Client: The target is a DUF302 domain-containing protein from Bacteroidota: MNTGNYYFSTRINGTFEEGEARLREALQAESFGIVSEIDFKSKMQEKLGATIRPYKILGACQVQSAFKALQHEPFIGLLMPCNTVIRESEDGVIEIAVVDTMMTMATVKNADLKCIADEVRLKLQKVILRIEGELE

The starting minibinder has 68 residues: GNPSSASGGISEEEEVIFLIFLEYIKEMHENMLKMMLEEGLITEEQMEEYREMFERMHQEMLDWFRSQ

Predicted complex (target, then binder):
């Protein structure tokens, strides 16, 4: 598991479609629903006639946690959902990343969100570990 | 000279990308509210109140973007 300033990520072998299926399965296993998605490759071709490598955003949400967060910070909806990304790198390797909810904590500065953010962060780390085959 | 002074505004590509993300955010907020209603966390009245709040946020984002 690689850790960036605002994300946790992994690189995987296989096709983009296989990687997307693994991401969706790992999210479901940690009780995330998908509330929105963007297929950027399709959208860039459709809207601009531009060709890019496969890139999708999946908006993941645990509705119980989201509801609690809204009660403590009404504008937290601007920083929702928990975004996840799957992309094909220039080397042809599939990369998957999930947001680090500690970035949200640092931005919002609302202590009432700490417990919620910590719990969601742990589950997002488990999503990456499941994709790596470490939590089967 | 000053070769970068063609415009101070938003490129067509930047606007397309912004609108793609705005639609993503709108879809996310609506589906999140529907799931909260289905789970019994909010009433239909509360869902409408949240929906109105999110619609105001979406409009403010769009107005901000177009003022650039």
């Amino acid at each position: 598991m690689n850790t960036g300033n605002y994300y946790f990520s992994t690189r995987i072998n296989g096709t983009f479609e296989e990687g997307e299926a693994r991401l969706r399965e790992a999210l479901q296993a940690e009780s995330f629903g998908i509330v929105s998605e963007i297929d950027f490759k399709s959208k860039m071709q459709e809207k601009l006639g531009a060709t890019i490598r496969p890139y999708k955003i999946l908006g993941a949400c645990q509705v119980q946690s989201a509801f609690k967060a809204l009660q403590h910070e009404p504008f937290i909806g601007l920083l929702m959902p928990c975004n996840t990304v799957i992309r094909e790198s220039e080397d042809g390797v599939i990369e998957i990343a999930v947001v680090d909810t500690m970035m949200t904590m640092a931005t919002v500065k609302n202590a009432d969100l700490k417990c919620i953010a910590d719990e969601v962060r742990l589950k997002l780390q488990k999503v990456i570990l499941r994709i790596e085959g470490e939590l089967e | 000279g000053n070769p970068s002074s063609a415009s101070g505004g938003i490129s067509e590509e930047e606007e397309v990308i912004f609108l793609i993300f705005l639609e993503y955010i709108k879809e996310m907020h609506e589906n999140m509210l529907k799931m909260m209603l289905e789970e019994g966390l909010i009433t239909e009245e509360q869902m409408e109140e949240y929906r109105e709040m999110f619609e105001r946020m979406h409009q403010e984002m769009l107005d901000w973007f177009r003022s650039q």

Where do they meet?

Consultant: The binder's first helix runs from target K47 and L48, past F40, across strands carrying S36, I57 and N83, and on to V63. The following loop covers target F67, and the second helix meets target L70 and F75. All structures and outcomes here are computed predictions, not measurements.

Client: What does the binder change Y24R do?

Consultant: It ranks far lower than the start. Binder Y24 lies against target I38 and I57, with hydrogen bonds to target S36, N83 and the G59 backbone. The arginine variant cannot be placed reliably, but a long, charged chain probably suits this partly nonpolar site poorly. The start remains the parent sequence, meaning the best so far, on which each step builds.

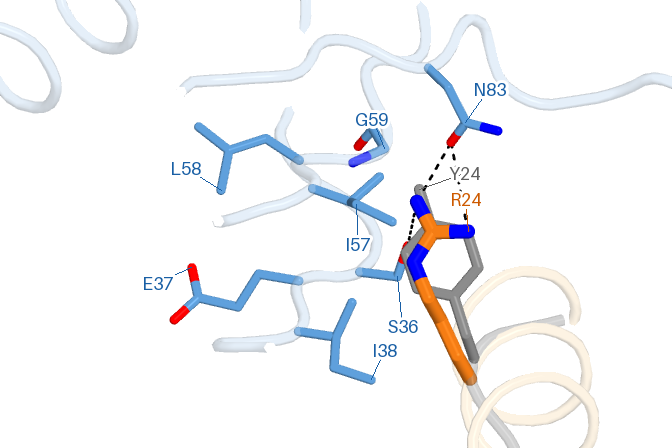
Binder Y24R near target S36, I57 and N83, with the old side chain gray, the new one orange and target residues blue. Dashes in these pictures mark polar contacts in a single prediction; only those that persist from model to model count as bonds in the text.

Client: And Y24A with I42L and M53W?

Consultant: That also ranks far lower, with no dependable model of the complex. Alanine removes the ring and hydroxyl of binder Y24, a likely cost. However, I42 rests on target F67 and M53 grazes target P74 in the parent sequence, so those changes may matter too.

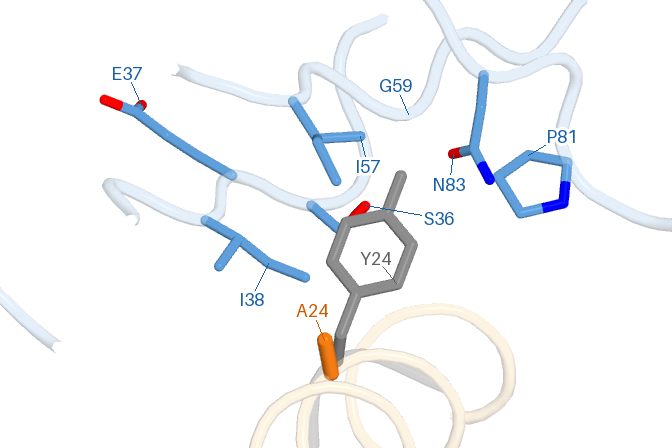
Binder Y24A among target S36, I38, I57 and N83.

Client: How about F21Q alone?

Consultant: It ranks about level, and the parent sequence stays. Binder F21 sits against target I38, F40 and I57, whereas glutamine makes no lasting contact. The ring therefore seems dispensable in this background.

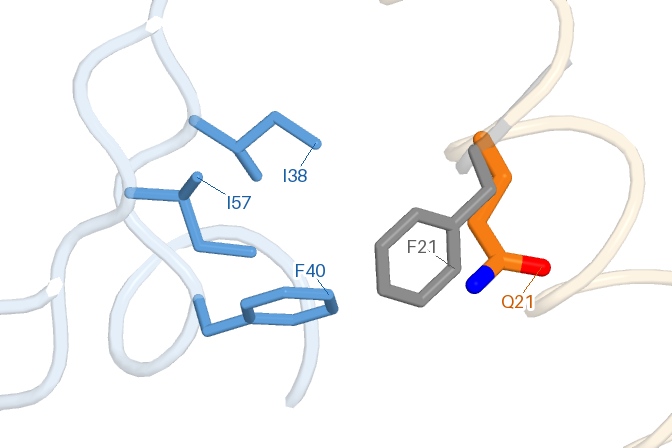
Binder F21Q beside target I38, F40 and I57.

Client: What comes of H29T, F54L and M57W?

Consultant: This step ranks lower. In the parent sequence, H29 hydrogen-bonds to the target G77 backbone, F54 meets target L70 and M57 meets target F75. Threonine may be too short to keep that bond, but the variant's placement is uncertain and the changes cannot be separated.

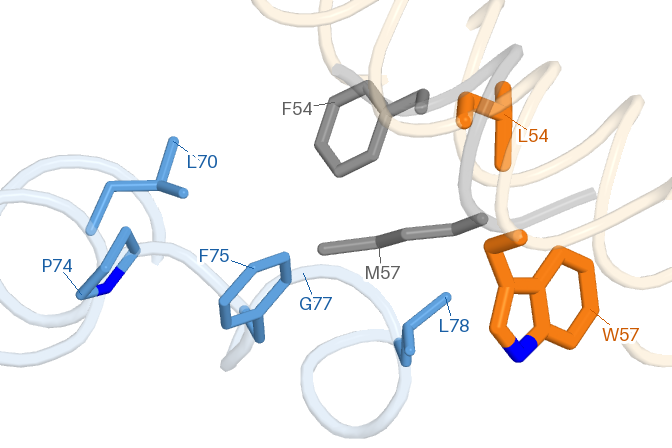
Binder M57W and F54L near target L70, F75 and G77.

Client: What about I20L, Y24H and E27R?

Consultant: Together they rank higher and become the parent sequence. Binder L20 keeps target F40 and trades I38 for K43. Binder H24 loses tyrosine's bond to target G59, but still offers a ring to I38 and I57 and hydrogen bonds to S36 and N83. Binder R27 keeps the bond to target S36 and adds one to the E37 backbone. Any of the three could contribute.

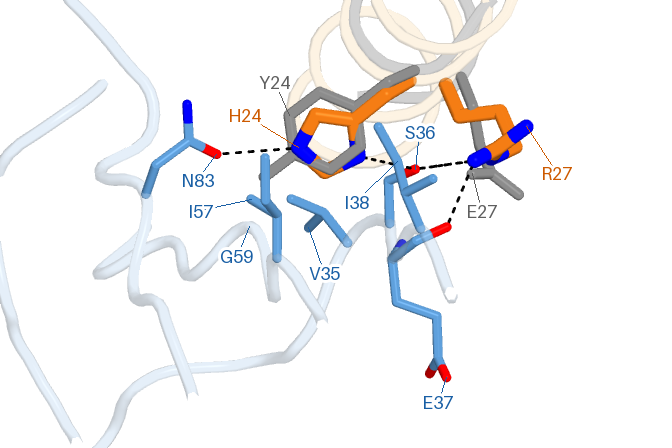
Binder Y24H and E27R with target S36, E37, I57 and N83.

Client: How do R27E, M53R and M57Q fare?

Consultant: They rank lower. Binder E27 holds target S36 but loses the E37 backbone bond. Binder R53 only skims target P74, where methionine makes fuller contact. Binder Q57 gains a bond to the target P74 backbone and keeps F75, but leaves L78. The new bond apparently does not offset the losses.

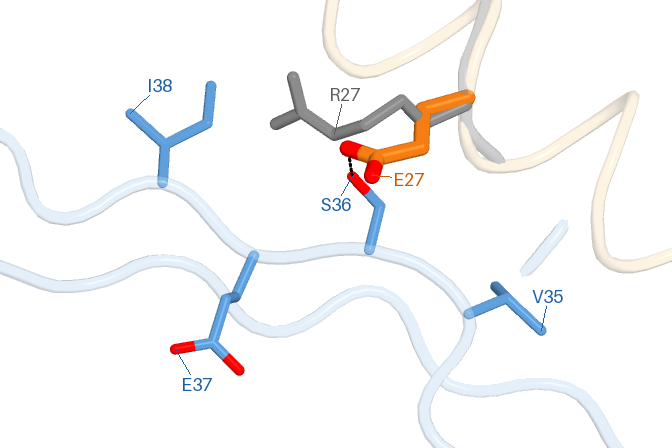
Binder R27E beside target S36 and E37.

Client: And V16T, F21H and R27A?

Consultant: The result ranks far lower, and its position on the target is unresolved. Alanine cannot make binder R27's side-chain hydrogen bonds. The other changes add polarity where binder V16 meets target K47 and L48 and binder F21 meets target I57. Each is a plausible cost.

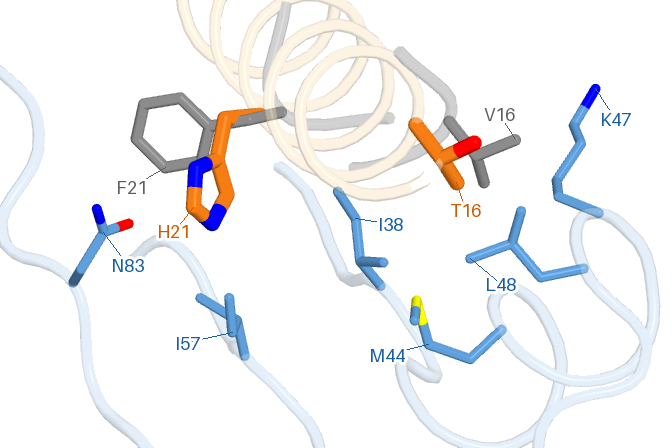
Binder V16T and F21H near target K47, L48 and I57.

Client: Suppose the changes are V16A, R27Q and L41F.

Consultant: That design ranks far lower, with no trustworthy structure to inspect. Alanine offers less surface to target K47 and L48, and glutamine has less reach toward target E37. Phenylalanine might also crowd binder L41's place against target V63, Q64 and F67.

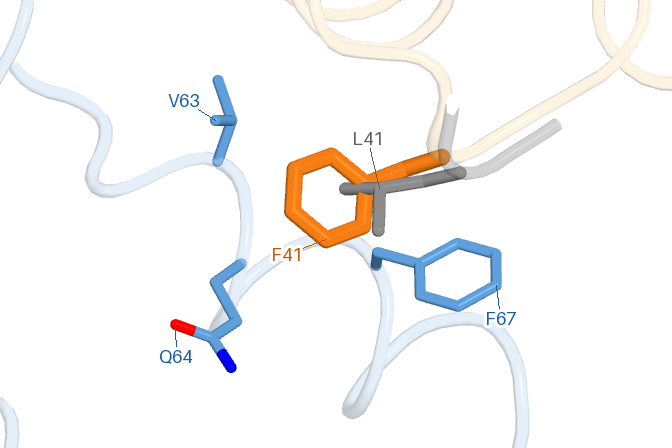
Binder L41F beside target V63, Q64 and F67.

Client: Where do E12R, M53L and F54L land?

Consultant: They rank lower than the parent sequence. Binder R12 keeps target L48 and adds a bond to the K47 backbone, while binder L53 extends from target P74 to F75. Binder L54, though, only brushes target G77, which phenylalanine lies against. Losing that ring may outweigh the added contacts.

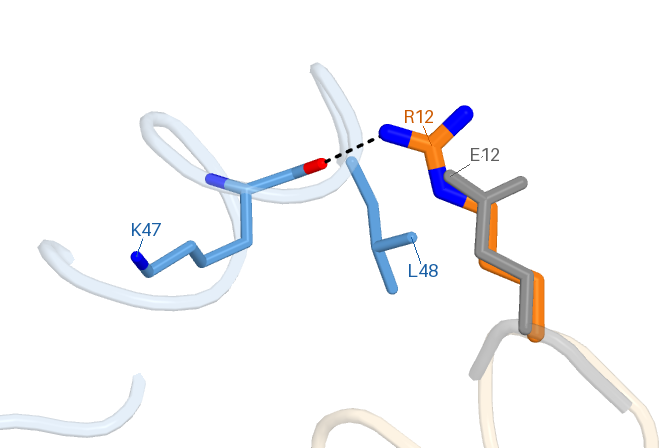
Binder E12R next to target K47 and L48.

Client: What does R27Q do by itself?

Consultant: It ranks far lower, which isolates the importance of binder R27. Arginine bonds to target S36 and the E37 backbone, while the glutamine variant has no reliable placement. Arginine's length, hydrogen-bond donors and positive charge near an acidic residue may all count.

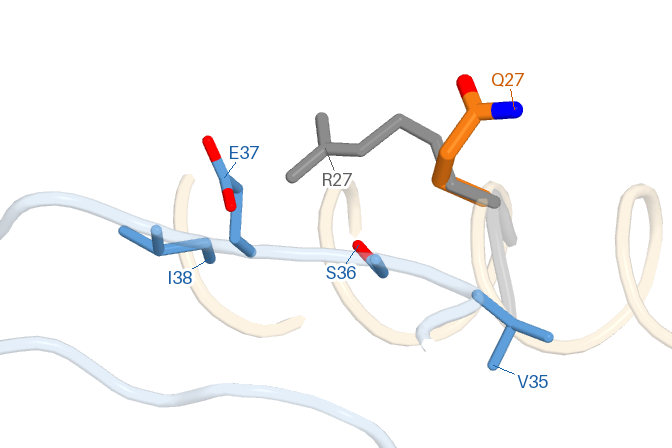
Binder R27Q alongside target V35, S36, E37 and I38.

Client: And I25F?

Consultant: This change ranks higher and joins the parent sequence. Binder I25 has no consistent partner, but phenylalanine reaches target L78, probably covering nonpolar surface that the shorter chain misses. Elsewhere, binder E39 gains a hydrogen bond to target Q64.

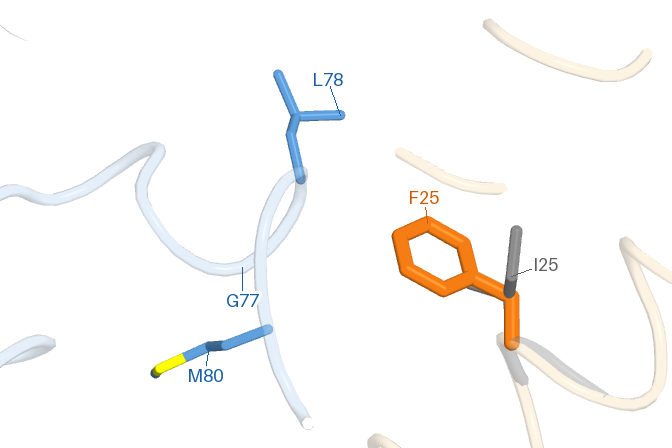
Binder I25F near target G77, L78 and M80.

Client: What happens with F21V, F25M and E39R?

Consultant: The trio ranks far lower. Binder V21 leaves target I57 and scarcely reaches I38 and F40. Binder M25 loses target L78, and binder R39 stays on target V63 without the Q64 bond. Since F21Q is tolerated earlier, positions 25 and 39 may matter more, although the background differs.

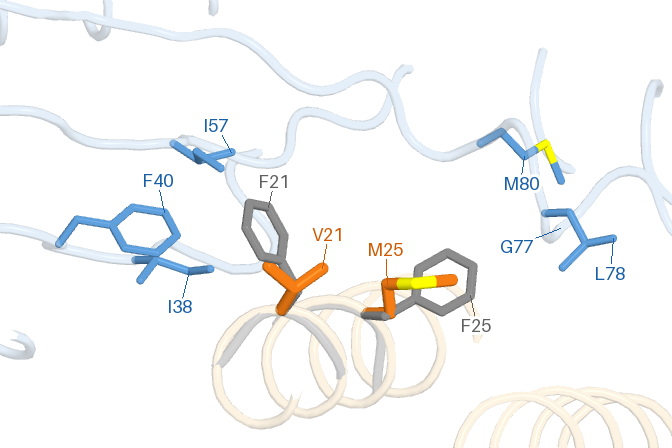
Binder F21V and F25M with target I38, F40, I57 and L78.

Client: How does I17L compare?

Consultant: It ranks lower. Binder I17 only grazes target M44, whereas leucine settles against both F40 and M44. The contacts do not explain this result, since more contact accompanies a lower rank.

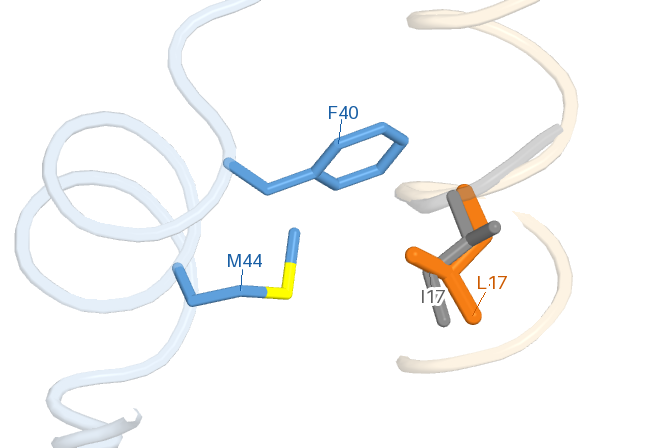
Binder I17L beside target F40 and M44.

Client: What about E12R, F21M and M53L?

Consultant: This combination ranks higher, and all three carry forward. Binder R12 again bonds to the target K47 backbone, and binder L53 covers target P74 and F75. Binder M21 keeps target F40 and I57 while releasing I38. E12R and M53L also appear in the lower-ranking step with F54L, which casts suspicion on that change, but F21M and I25F differ between the two designs as well.

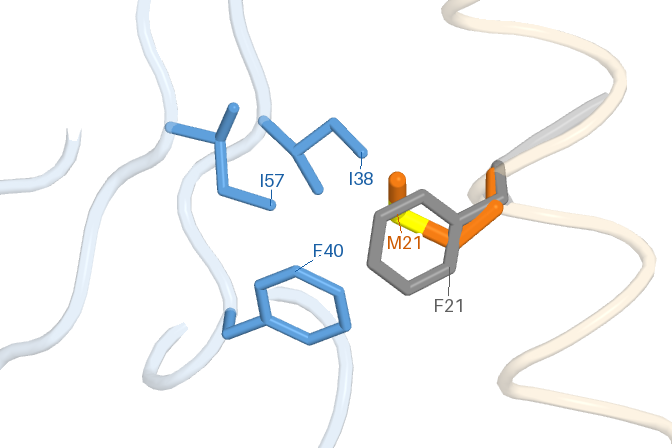
Binder F21M among target I38, F40 and I57.

Client: And M28P, N31L and Y50W?

Consultant: These rank far lower and leave the complex poorly defined. Binder M28 contacts target V35, S36, G59 and P81 from within a helix, which proline probably distorts. Leucine cannot reproduce binder N31's hydrogen bond to the target V35 backbone, and tryptophan adds bulk where binder Y50 meets target L70.

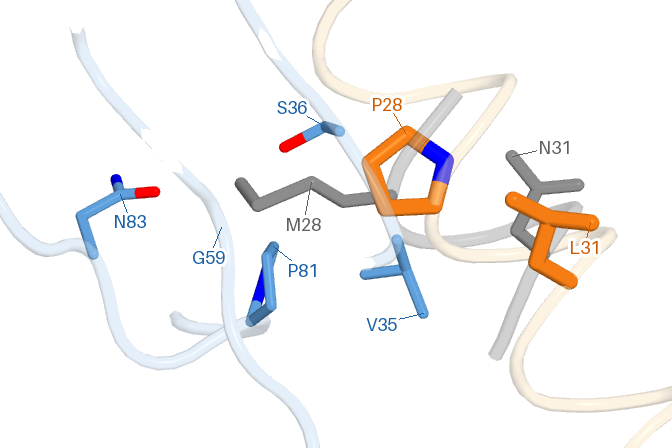
Binder M28P and N31L near target V35, G59 and P81.

Client: What follows from L20I, M21F and R27E?

Consultant: Restoring those starting residues ranks far lower. Binder I20 and F21 both regain target I38, but binder E27 loses the target E37 backbone bond and brings negative charge near that acidic residue. Given R27Q, losing arginine is the likeliest cause.

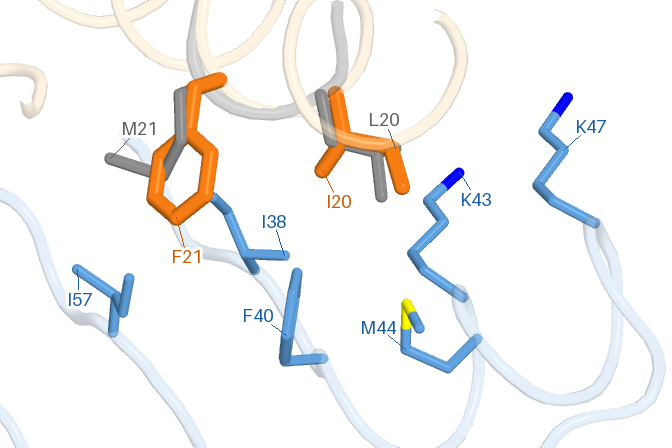
Binder L20I and M21F with target I38, F40, K43 and I57.

Client: How do V16I, M28A and E39Q turn out?

Consultant: The rank is essentially unchanged, so the parent sequence stays. Binder I16 keeps target K47 and L48. Binder A28 retains target V35 and P81 but loses S36 and G59, and binder Q39 gives up the bond to target Q64. Neither methionine's length nor that bond appears essential in this combination.

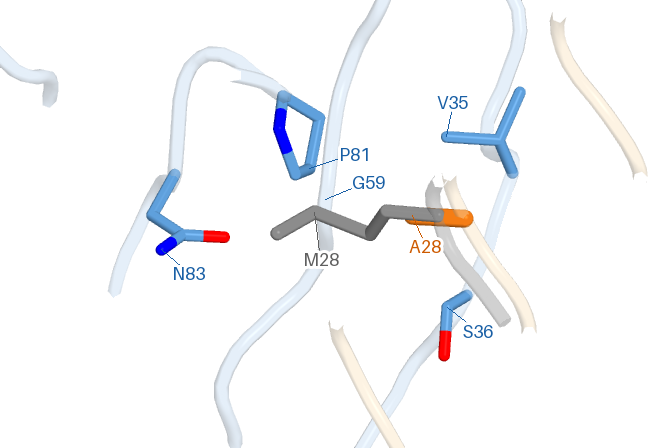
Binder M28A beside target V35, S36, G59 and P81.

Client: What about F25Y, M28L and E39I?

Consultant: That set ranks far lower. Binder Y25 exchanges contact with target L78 for a hydrogen bond to N83. Binder L28 keeps methionine's partners, while binder I39 hardly reaches target V63 and Q64. The new hydroxyl may pull the ring from its nonpolar partner, though no variant isolates it.

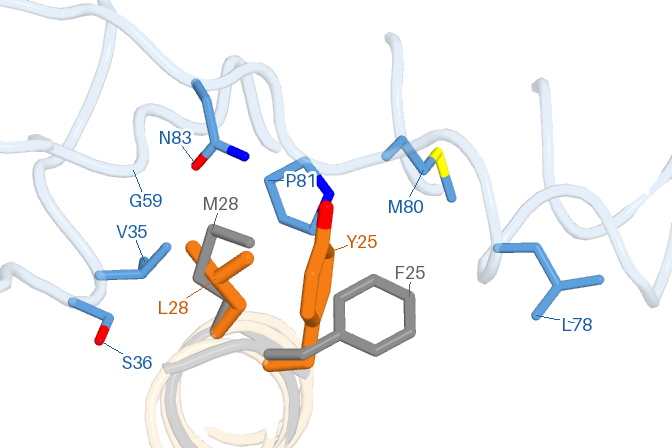
Binder M28L and F25Y near target V35, L78, P81 and N83.

Client: Which design is best overall?

Consultant: It carries E12R, I20L, F21M, Y24H, I25F, E27R and M53L, and ranks far higher than the start, with a confidently predicted interface. Its sequence is: GNPSSASGGISREEEVIFLLMLEHFKRMHENMLKMMLEEGLITEEQMEEYRELFERMHQEMLDWFRSQ

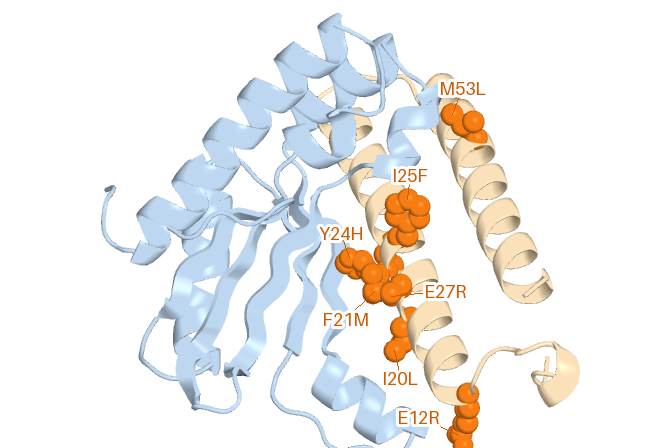
The final complex, with the target pale blue, the binder pale orange and side chains that differ from the start as orange spheres.

Client: So what does this target want from a binder?

Consultant: The predictions favor a helix that hydrogen-bonds to the target's strands, with nonpolar contacts around it. The clearest preferences are arginine at binder position 27, for target S36 and E37, and phenylalanine at binder position 25, for target L78. Binder position 24 suits a hydrogen-bonding ring, histidine or tyrosine, near target I57 and N83.

With less certainty, they favor keeping binder H29 and N31 for bonds to the target backbone, and nonpolar side chains at binder positions 16, 53, 54 and 57, facing target L48, P74, L70 and F75 respectively. Binder positions 21 and 28 allow some variation. The changes to avoid are replacing R27, removing the ring at 24, I17L, and probably F54L, a hydroxyl on the ring at 25 or proline within the helix.